# Varying an antibody against a bacterial transcriptional regulator

The surface this antibody Fv covers is a patchwork of loops, strands and helices, where acidic side chains lie beside hydrophobic ones. It belongs to a putative transcriptional regulator from bacteria. All structures and mutation effects here are computed, not measured.

Target: MHGSFCIDISENIDIINVMNPIDVFKALSNESRLQILQWLKEPYAHFKPHEGVDMEEIGVCVSQITEKLNMTQSTASQYLTILQRAGLITTKRIGKFTYYQRDEEAIRQLAQYTMSEM

Starting antibody: VH: QVQLQQSGPRLVRPSQTLSLTCAISGDSVTKELVRWSWIRQSPSRGLEWLGRTRYYSEWRNDYAVSVKSRITVNPDTSRNQFTLQLNSVTPEDTALYYCARRIVYRGPSSKLMFDYWGQGTLVTVSS VL: QSALTQPASVSGSPGQSITISCTGTSSNIGSSGLINWYQQHPDKAPKVLLYEASKRPSGVSSRFSGSKSGNTASLTISGLQAEDQADYHCSSYALSNGYVFGGGTKLTVL

Backbone model:
């Protein structure tokens, strides 16, 4: 059975957000993708604000992550897409820029899943 | 249920310091992904964000440029509250002052909104 | 002077629909879907009605809807009711300024 990570949904509840554990572990089985998550945990320790944005509220721009990885933009974008599809990071688009944040609730649910189900 | 309760003096003389307190119940001032803010409202300027404090591994503050030389927002974890201090006030600082919570929501949506507000404190600055 | 422009007042009769505009620039409303609307009754704190231009938090009536086109966001109230008489404020995230508000619109229900 796939363990599910949920936020309740109803007339007065939030949308259910379900993570597939297999997709999560596949996404985490790469050293660079783990590194991205570690940087996004404390963005002010690793990045300067792009366009003056609050990196905790808006995020880190894709170009900043690409530069820090020292990889091609296509490879960096692929890694970010894998993390996003697994539900581990979220995006915000403002103007022509795309910003990424770590999904802290998703990380908490993963931690709880590993402790209680594995 | 989250509730923000404000207190502080309603009359302040020019050049003095305006000081307000916002007590939090149903939540913690140290809650991560939350911003504890002060916003004021006047007929001439409408709503105006003044500043905030937040906790993420350490306390950080951000202030509006218009007041940043005069403003301090301080958390008080032992009393589960946060304060506004605005120095060297003038009659232009006369306004209805609100404290407010802003959630930084996790997930695919950007809920950058002030979801809980205090009751408001009308502060008059005059001699 | 506010960063976003709203009409000072609008009015409508019960049952009608009204729209309140909020106009900014390409650097705030035009670049961002991070637009909120707040309702404020007399002597009360503002209450969020919409976020991300058009999304409703739990507990907000579907009579409130929002849209954005270019540099203008719009709040529409359908089936106008007496209790809708209030001030309405828009806000937007702006890259260089963070949080900017409109000047507010007083809605009168006739």

Antibody residues are marked HC (heavy chain) or LC (light chain), and unmarked residues belong to the target. Numbering runs sequentially along each chain. Each trial is compared with the current lead, initially the starting antibody.

## HC Arg35Ser and HC Arg102Pro

HC Arg35 forms salt bridges with the target's Asp54, Glu56 and Glu57, and HC Arg102 with Glu57. Could serine and proline here weaken the interaction? Yes, the prediction is far weaker binding.

No reliable pose emerges. Removing positive charge from this acidic loop is a likely cause, though proline may also distort CDR-H3.

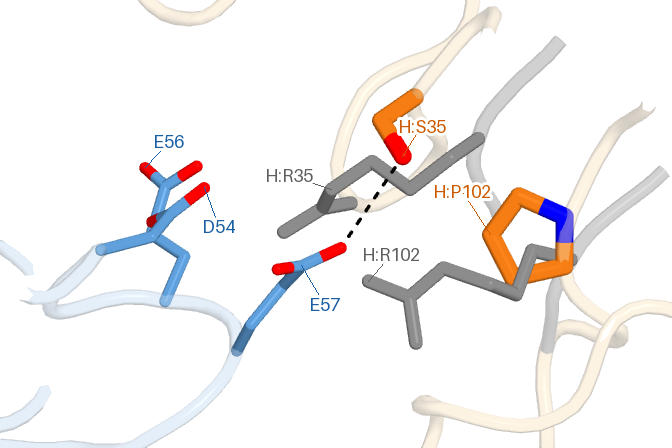
HC Arg35Ser and HC Arg102Pro, with old side chains gray, new ones orange, and target Asp54, Glu56 and Glu57 blue. Only one of the repeated predictions is pictured each time, with dashes for its possible hydrogen bonds; the discussion ignores those that don't recur across predictions.

## HC Leu33Tyr

HC Leu33, in CDR-H1, has no consistent target contact. Would the antibody bind better or worse with tyrosine? Neither, it is predicted to be similar.

The ring rests against Glu104, but HC Tyr56 loses contact with Lys41 and Glu56, perhaps cancelling any gain. The lead stays.

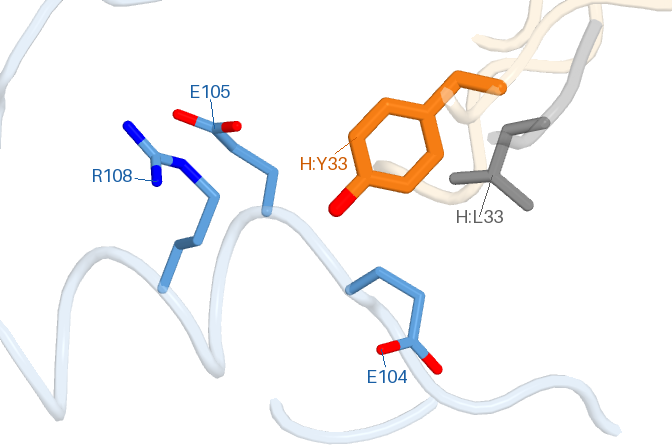
HC Leu33Tyr with target Glu104, Glu105 and Arg108.

## HC Arg54Thr and HC Pro108Glu

HC Arg54 forms a salt bridge with Glu56, while HC Pro108 grazes Thr90. Would these mutations be a step backward? No, in the model it is more like standing still, and neither is kept.

The threonine has no stable contact, and the glutamate brushes Asn17, Thr90 and Asp103. HC Arg60 picks up a bridge to Glu56, which may compensate.

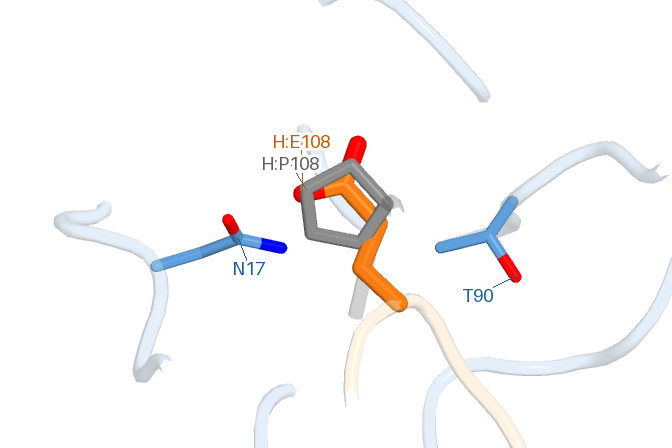
HC Pro108Glu with target Asn17 and Thr90.

## HC Ser57Gly

HC Ser57, in CDR-H2, makes no lasting target contact. Would glycine tighten or loosen the grip? Neither is expected.

Glycine does not engage the target either, which probably explains it. The lead is unchanged.

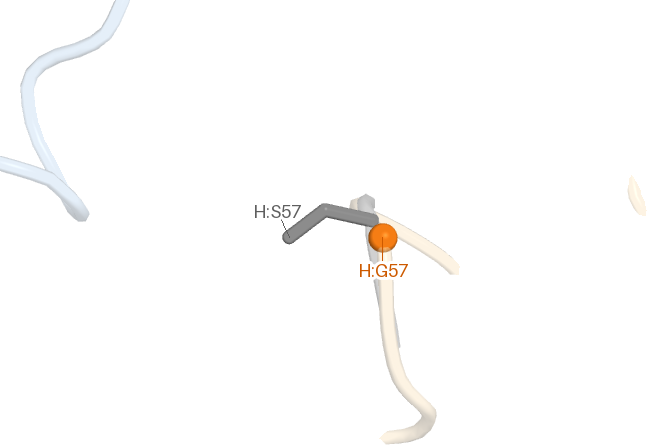
HC Ser57Gly, with the old binder overlaid on the new pose and no target residue close enough to draw.

## HC Arg106Asn and HC Gly107Leu

In CDR-H3, HC Arg106 lies against Glu104, and HC Gly107 skims Thr90 and Asp103. Could this pair of mutations weaken the interaction? Yes, predicted binding falls sharply.

The model finds no convincing pose. Lost charge or crowding where glycine sat could be responsible, but the trial cannot separate them.

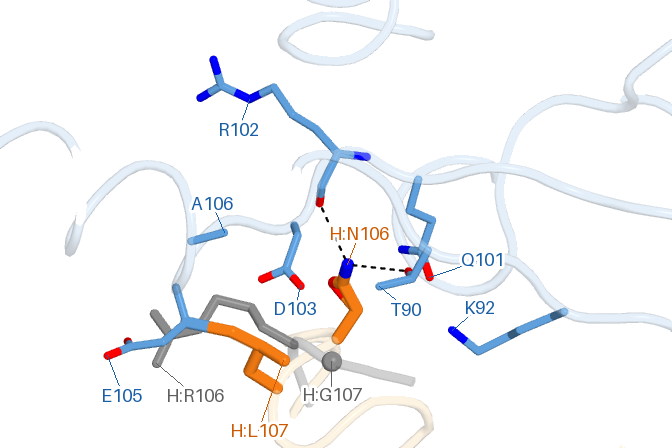
HC Arg106Asn and HC Gly107Leu with target residues including Thr90, Asp103 and Glu105.

## LC Tyr93Arg

LC Tyr93, in CDR-L3, nestles against Ile58 and Ile94. Would the antibody bind better or worse with arginine? Far worse, according to the prediction.

No dependable pose remains. The isoleucines offer a greasy surface that probably suits an aromatic ring much better than a charged group.

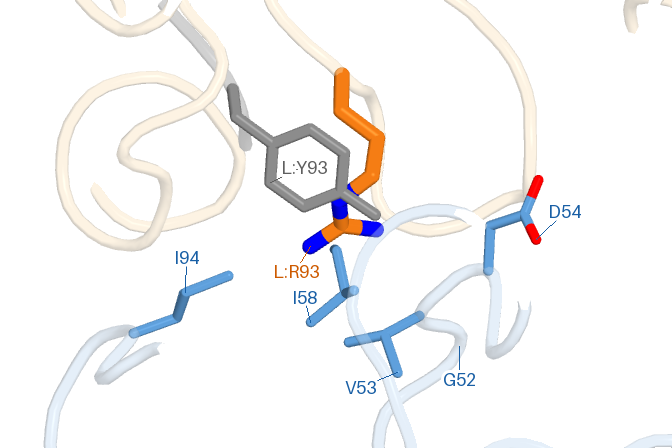
LC Tyr93Arg with target residues including Val53, Ile58 and Ile94.

## HC Arg102Lys and HC Pro108Arg

HC Arg102 pairs with Glu57, and HC Pro108 only just reaches Thr90. Would these CDR-H3 mutations be a step backward? No, a predicted step forward, and this variant becomes the current lead.

Lysine keeps the Glu57 bridge, while the new arginine meets Asn17 and bridges to Asp103. HC Arg106 also gains a hydrogen bond to the Lys41 backbone. The added charge pairing may help, though neither mutation is tested alone.

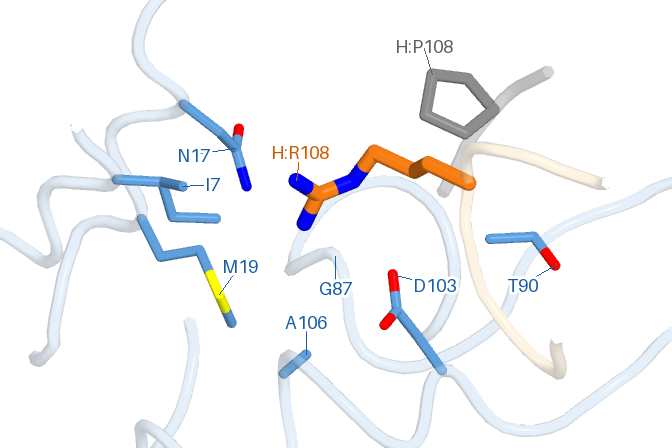
HC Pro108Arg with target residues including Asn17, Thr90 and Asp103.

## HC Arg60Tyr and LC Leu34His

HC Arg60 leans on Tyr44, and LC Leu34 lightly touches Ile58 and Ile94. Would these mutations tighten or loosen the grip? Loosen it, the model predicts.

The pose shifts, with the tyrosine against Ala45 and the histidine hydrogen-bonded to the Glu57 backbone. HC Arg35 and HC Arg52 lose their bridges to Glu57, which may outweigh the new contacts.

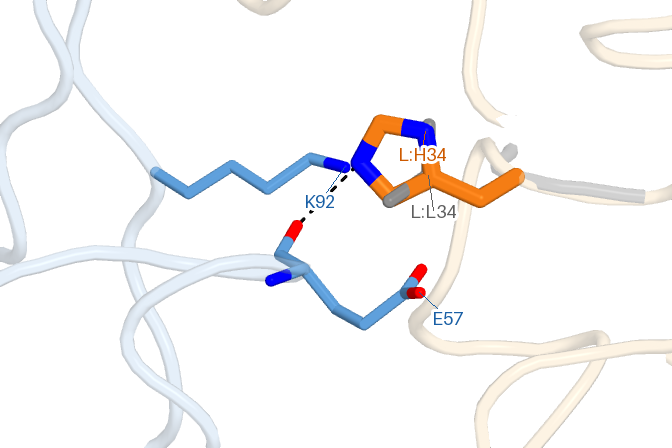
LC Leu34His with target Glu57 and Lys92, the old binder overlaid on the new pose.

## HC Arg54Phe

In the current lead, HC Arg54 hydrogen-bonds to Tyr44 and bridges to the target's Asp54 and Glu56. Could phenylalanine weaken the interaction? Unlikely; it is predicted to strengthen it, and the mutation joins the lead.

The ring merely grazes Tyr44 and Asp54, so its own contacts do not explain the gain. The benefit may be indirect: HC Arg106 now bridges to Glu56 and LC Leu34 meets Lys92, although other contacts disappear.

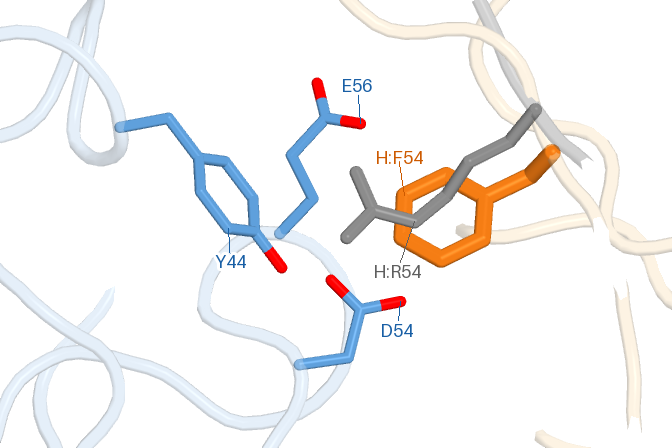
HC Arg54Phe with target Tyr44, Asp54 and Glu56.

## HC Gly107Arg and LC Leu95Ile

HC Gly107 skims Thr90, Gln101, Arg102 and Asp103, while LC Leu95 sits against Glu51, Ile94, Phe97 and Tyr99. Would the antibody bind better or worse after both mutations? Much worse, in the model.

The arginine reaches Glu105, the isoleucine retains only Ile94, and LC Ser96 loses its hydrogen bonds to Glu51. Either added bulk in CDR-H3 or isoleucine's different branching could spoil the fit.

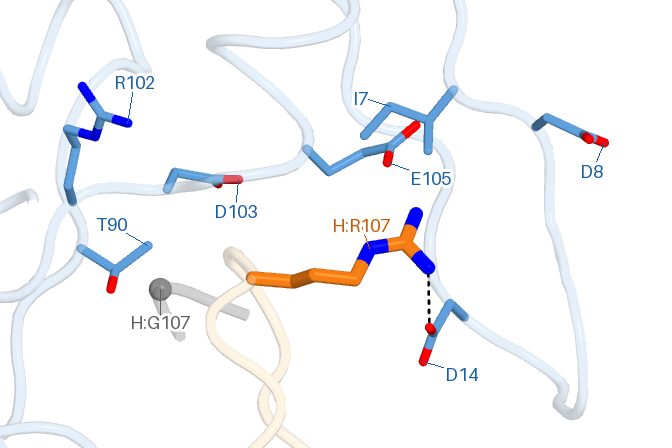
HC Gly107Arg with target residues including Thr90, Asp103 and Glu105.

## HC Arg108Pro and LC Ser27Arg

HC Arg108 now only brushes Glu105, and LC Ser27 grazes Ile94 and Gly95. Would these mutations be a step backward? Yes, predicted binding worsens.

Proline settles on Thr90, and the new arginine scarcely reaches Glu51. LC Leu34 and LC Leu95 lose some packing, a possible cause that cannot be pinned on either mutation.

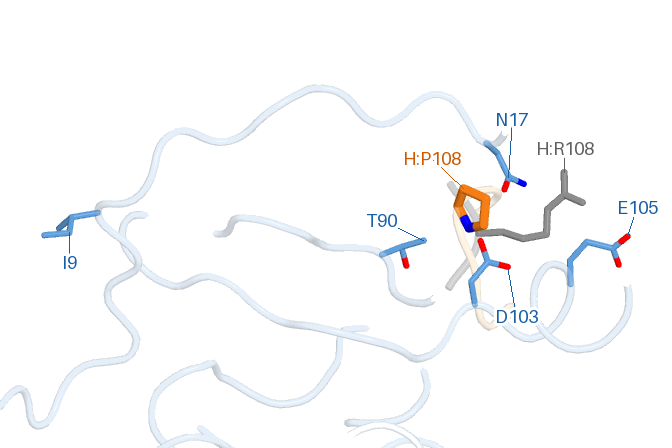
HC Arg108Pro with target residues including Thr90, Asp103 and Glu105.

## LC Pro57Ala

LC Pro57, in CDR-L2, has no regular partner on the target. Would alanine tighten or loosen the grip? Neither, by this prediction.

Alanine finds no partner either, suggesting little role at the interface. The lead keeps its proline.

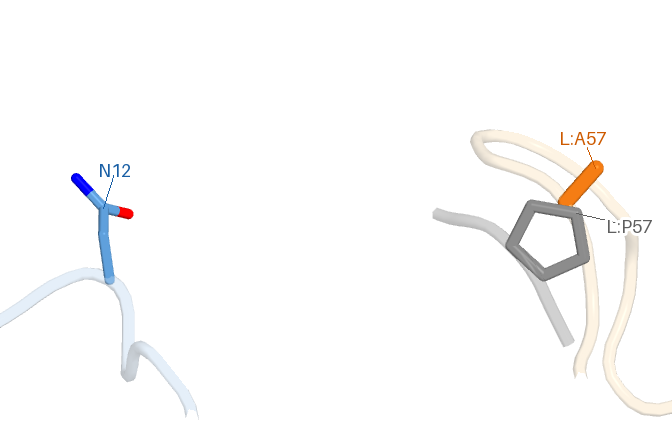
LC Pro57Ala with target Asn12.

## HC Tyr56Glu and LC Tyr93Phe

HC Tyr56 hydrogen-bonds to Glu42 and lies against the target's Tyr44 and Glu56. LC Tyr93 contacts Val53, Ile58 and Ile94. Could replacing both weaken the interaction? Yes, it is expected to.

The new glutamate sits near the target's Glu56, and the phenylalanine keeps only Ile94. Charge repulsion and reduced packing may both contribute.

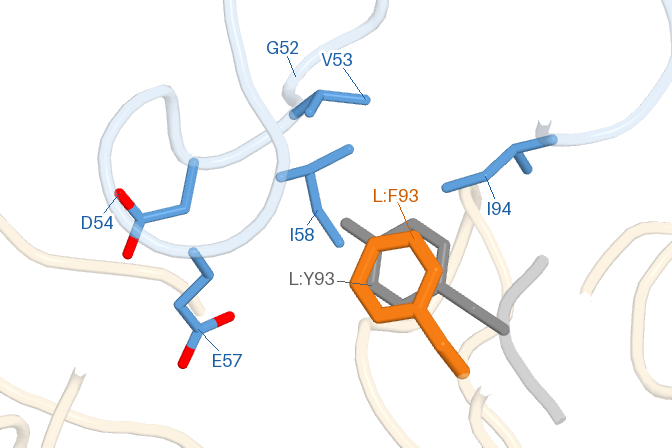
LC Tyr93Phe with target residues including Val53, Ile58 and Ile94.

## LC Pro57Ser and LC Ser96Gly

LC Pro57 makes no persistent contact, while LC Ser96 hydrogen-bonds to Glu51 through backbone and side chain. Would the antibody bind better or worse after these mutations? Neither, computed binding is similar, and the lead stands.

The new serine stays unengaged. Glycine preserves the backbone bond, suggesting the LC Ser96 hydroxyl is dispensable.

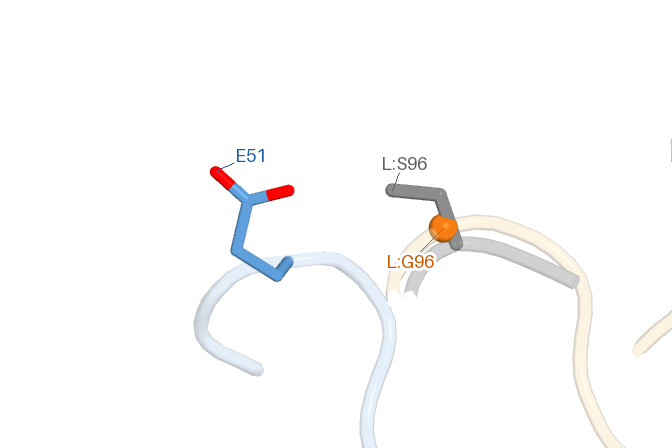
LC Ser96Gly with target Glu51.

## HC Arg54Phe, HC Arg102Lys and HC Pro108Arg together

The best design carries these three mutations and is predicted to bind far better than the start, with a confidently modelled interface.

Final antibody: VH: QVQLQQSGPRLVRPSQTLSLTCAISGDSVTKELVRWSWIRQSPSRGLEWLGRTFYYSEWRNDYAVSVKSRITVNPDTSRNQFTLQLNSVTPEDTALYYCARKIVYRGRSSKLMFDYWGQGTLVTVSS VL: QSALTQPASVSGSPGQSITISCTGTSSNIGSSGLINWYQQHPDKAPKVLLYEASKRPSGVSSRFSGSKSGNTASLTISGLQAEDQADYHCSSYALSNGYVFGGGTKLTVL

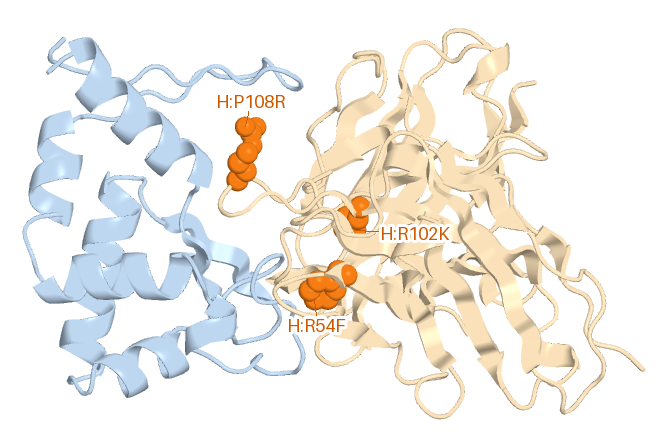
The final complex, with the target pale blue, the antibody pale orange and the mutated side chains as orange spheres.

## What this target wants

The predictions favor positive charge facing the target's Asp54, Glu56 and Glu57, supplied by HC Arg35, HC Arg52, HC Lys102 and HC Arg106, which also bridges to Glu104. Charge is not needed everywhere: phenylalanine outperforms arginine at HC 54. Arginine at HC 108 looks useful, but is never tested alone.

They also favor aromatic or hydrophobic side chains around Ile94, at LC Leu34, LC Tyr93 and LC Leu95, and a tyrosine at HC 56 beside Glu42 and Tyr44.

The clearest thing to avoid is arginine at LC 93. Paired mutations also argue, less directly, against stripping charge from HC 35, HC 102 or HC 106, enlarging HC Gly107, or placing an acid beside the target's Glu56.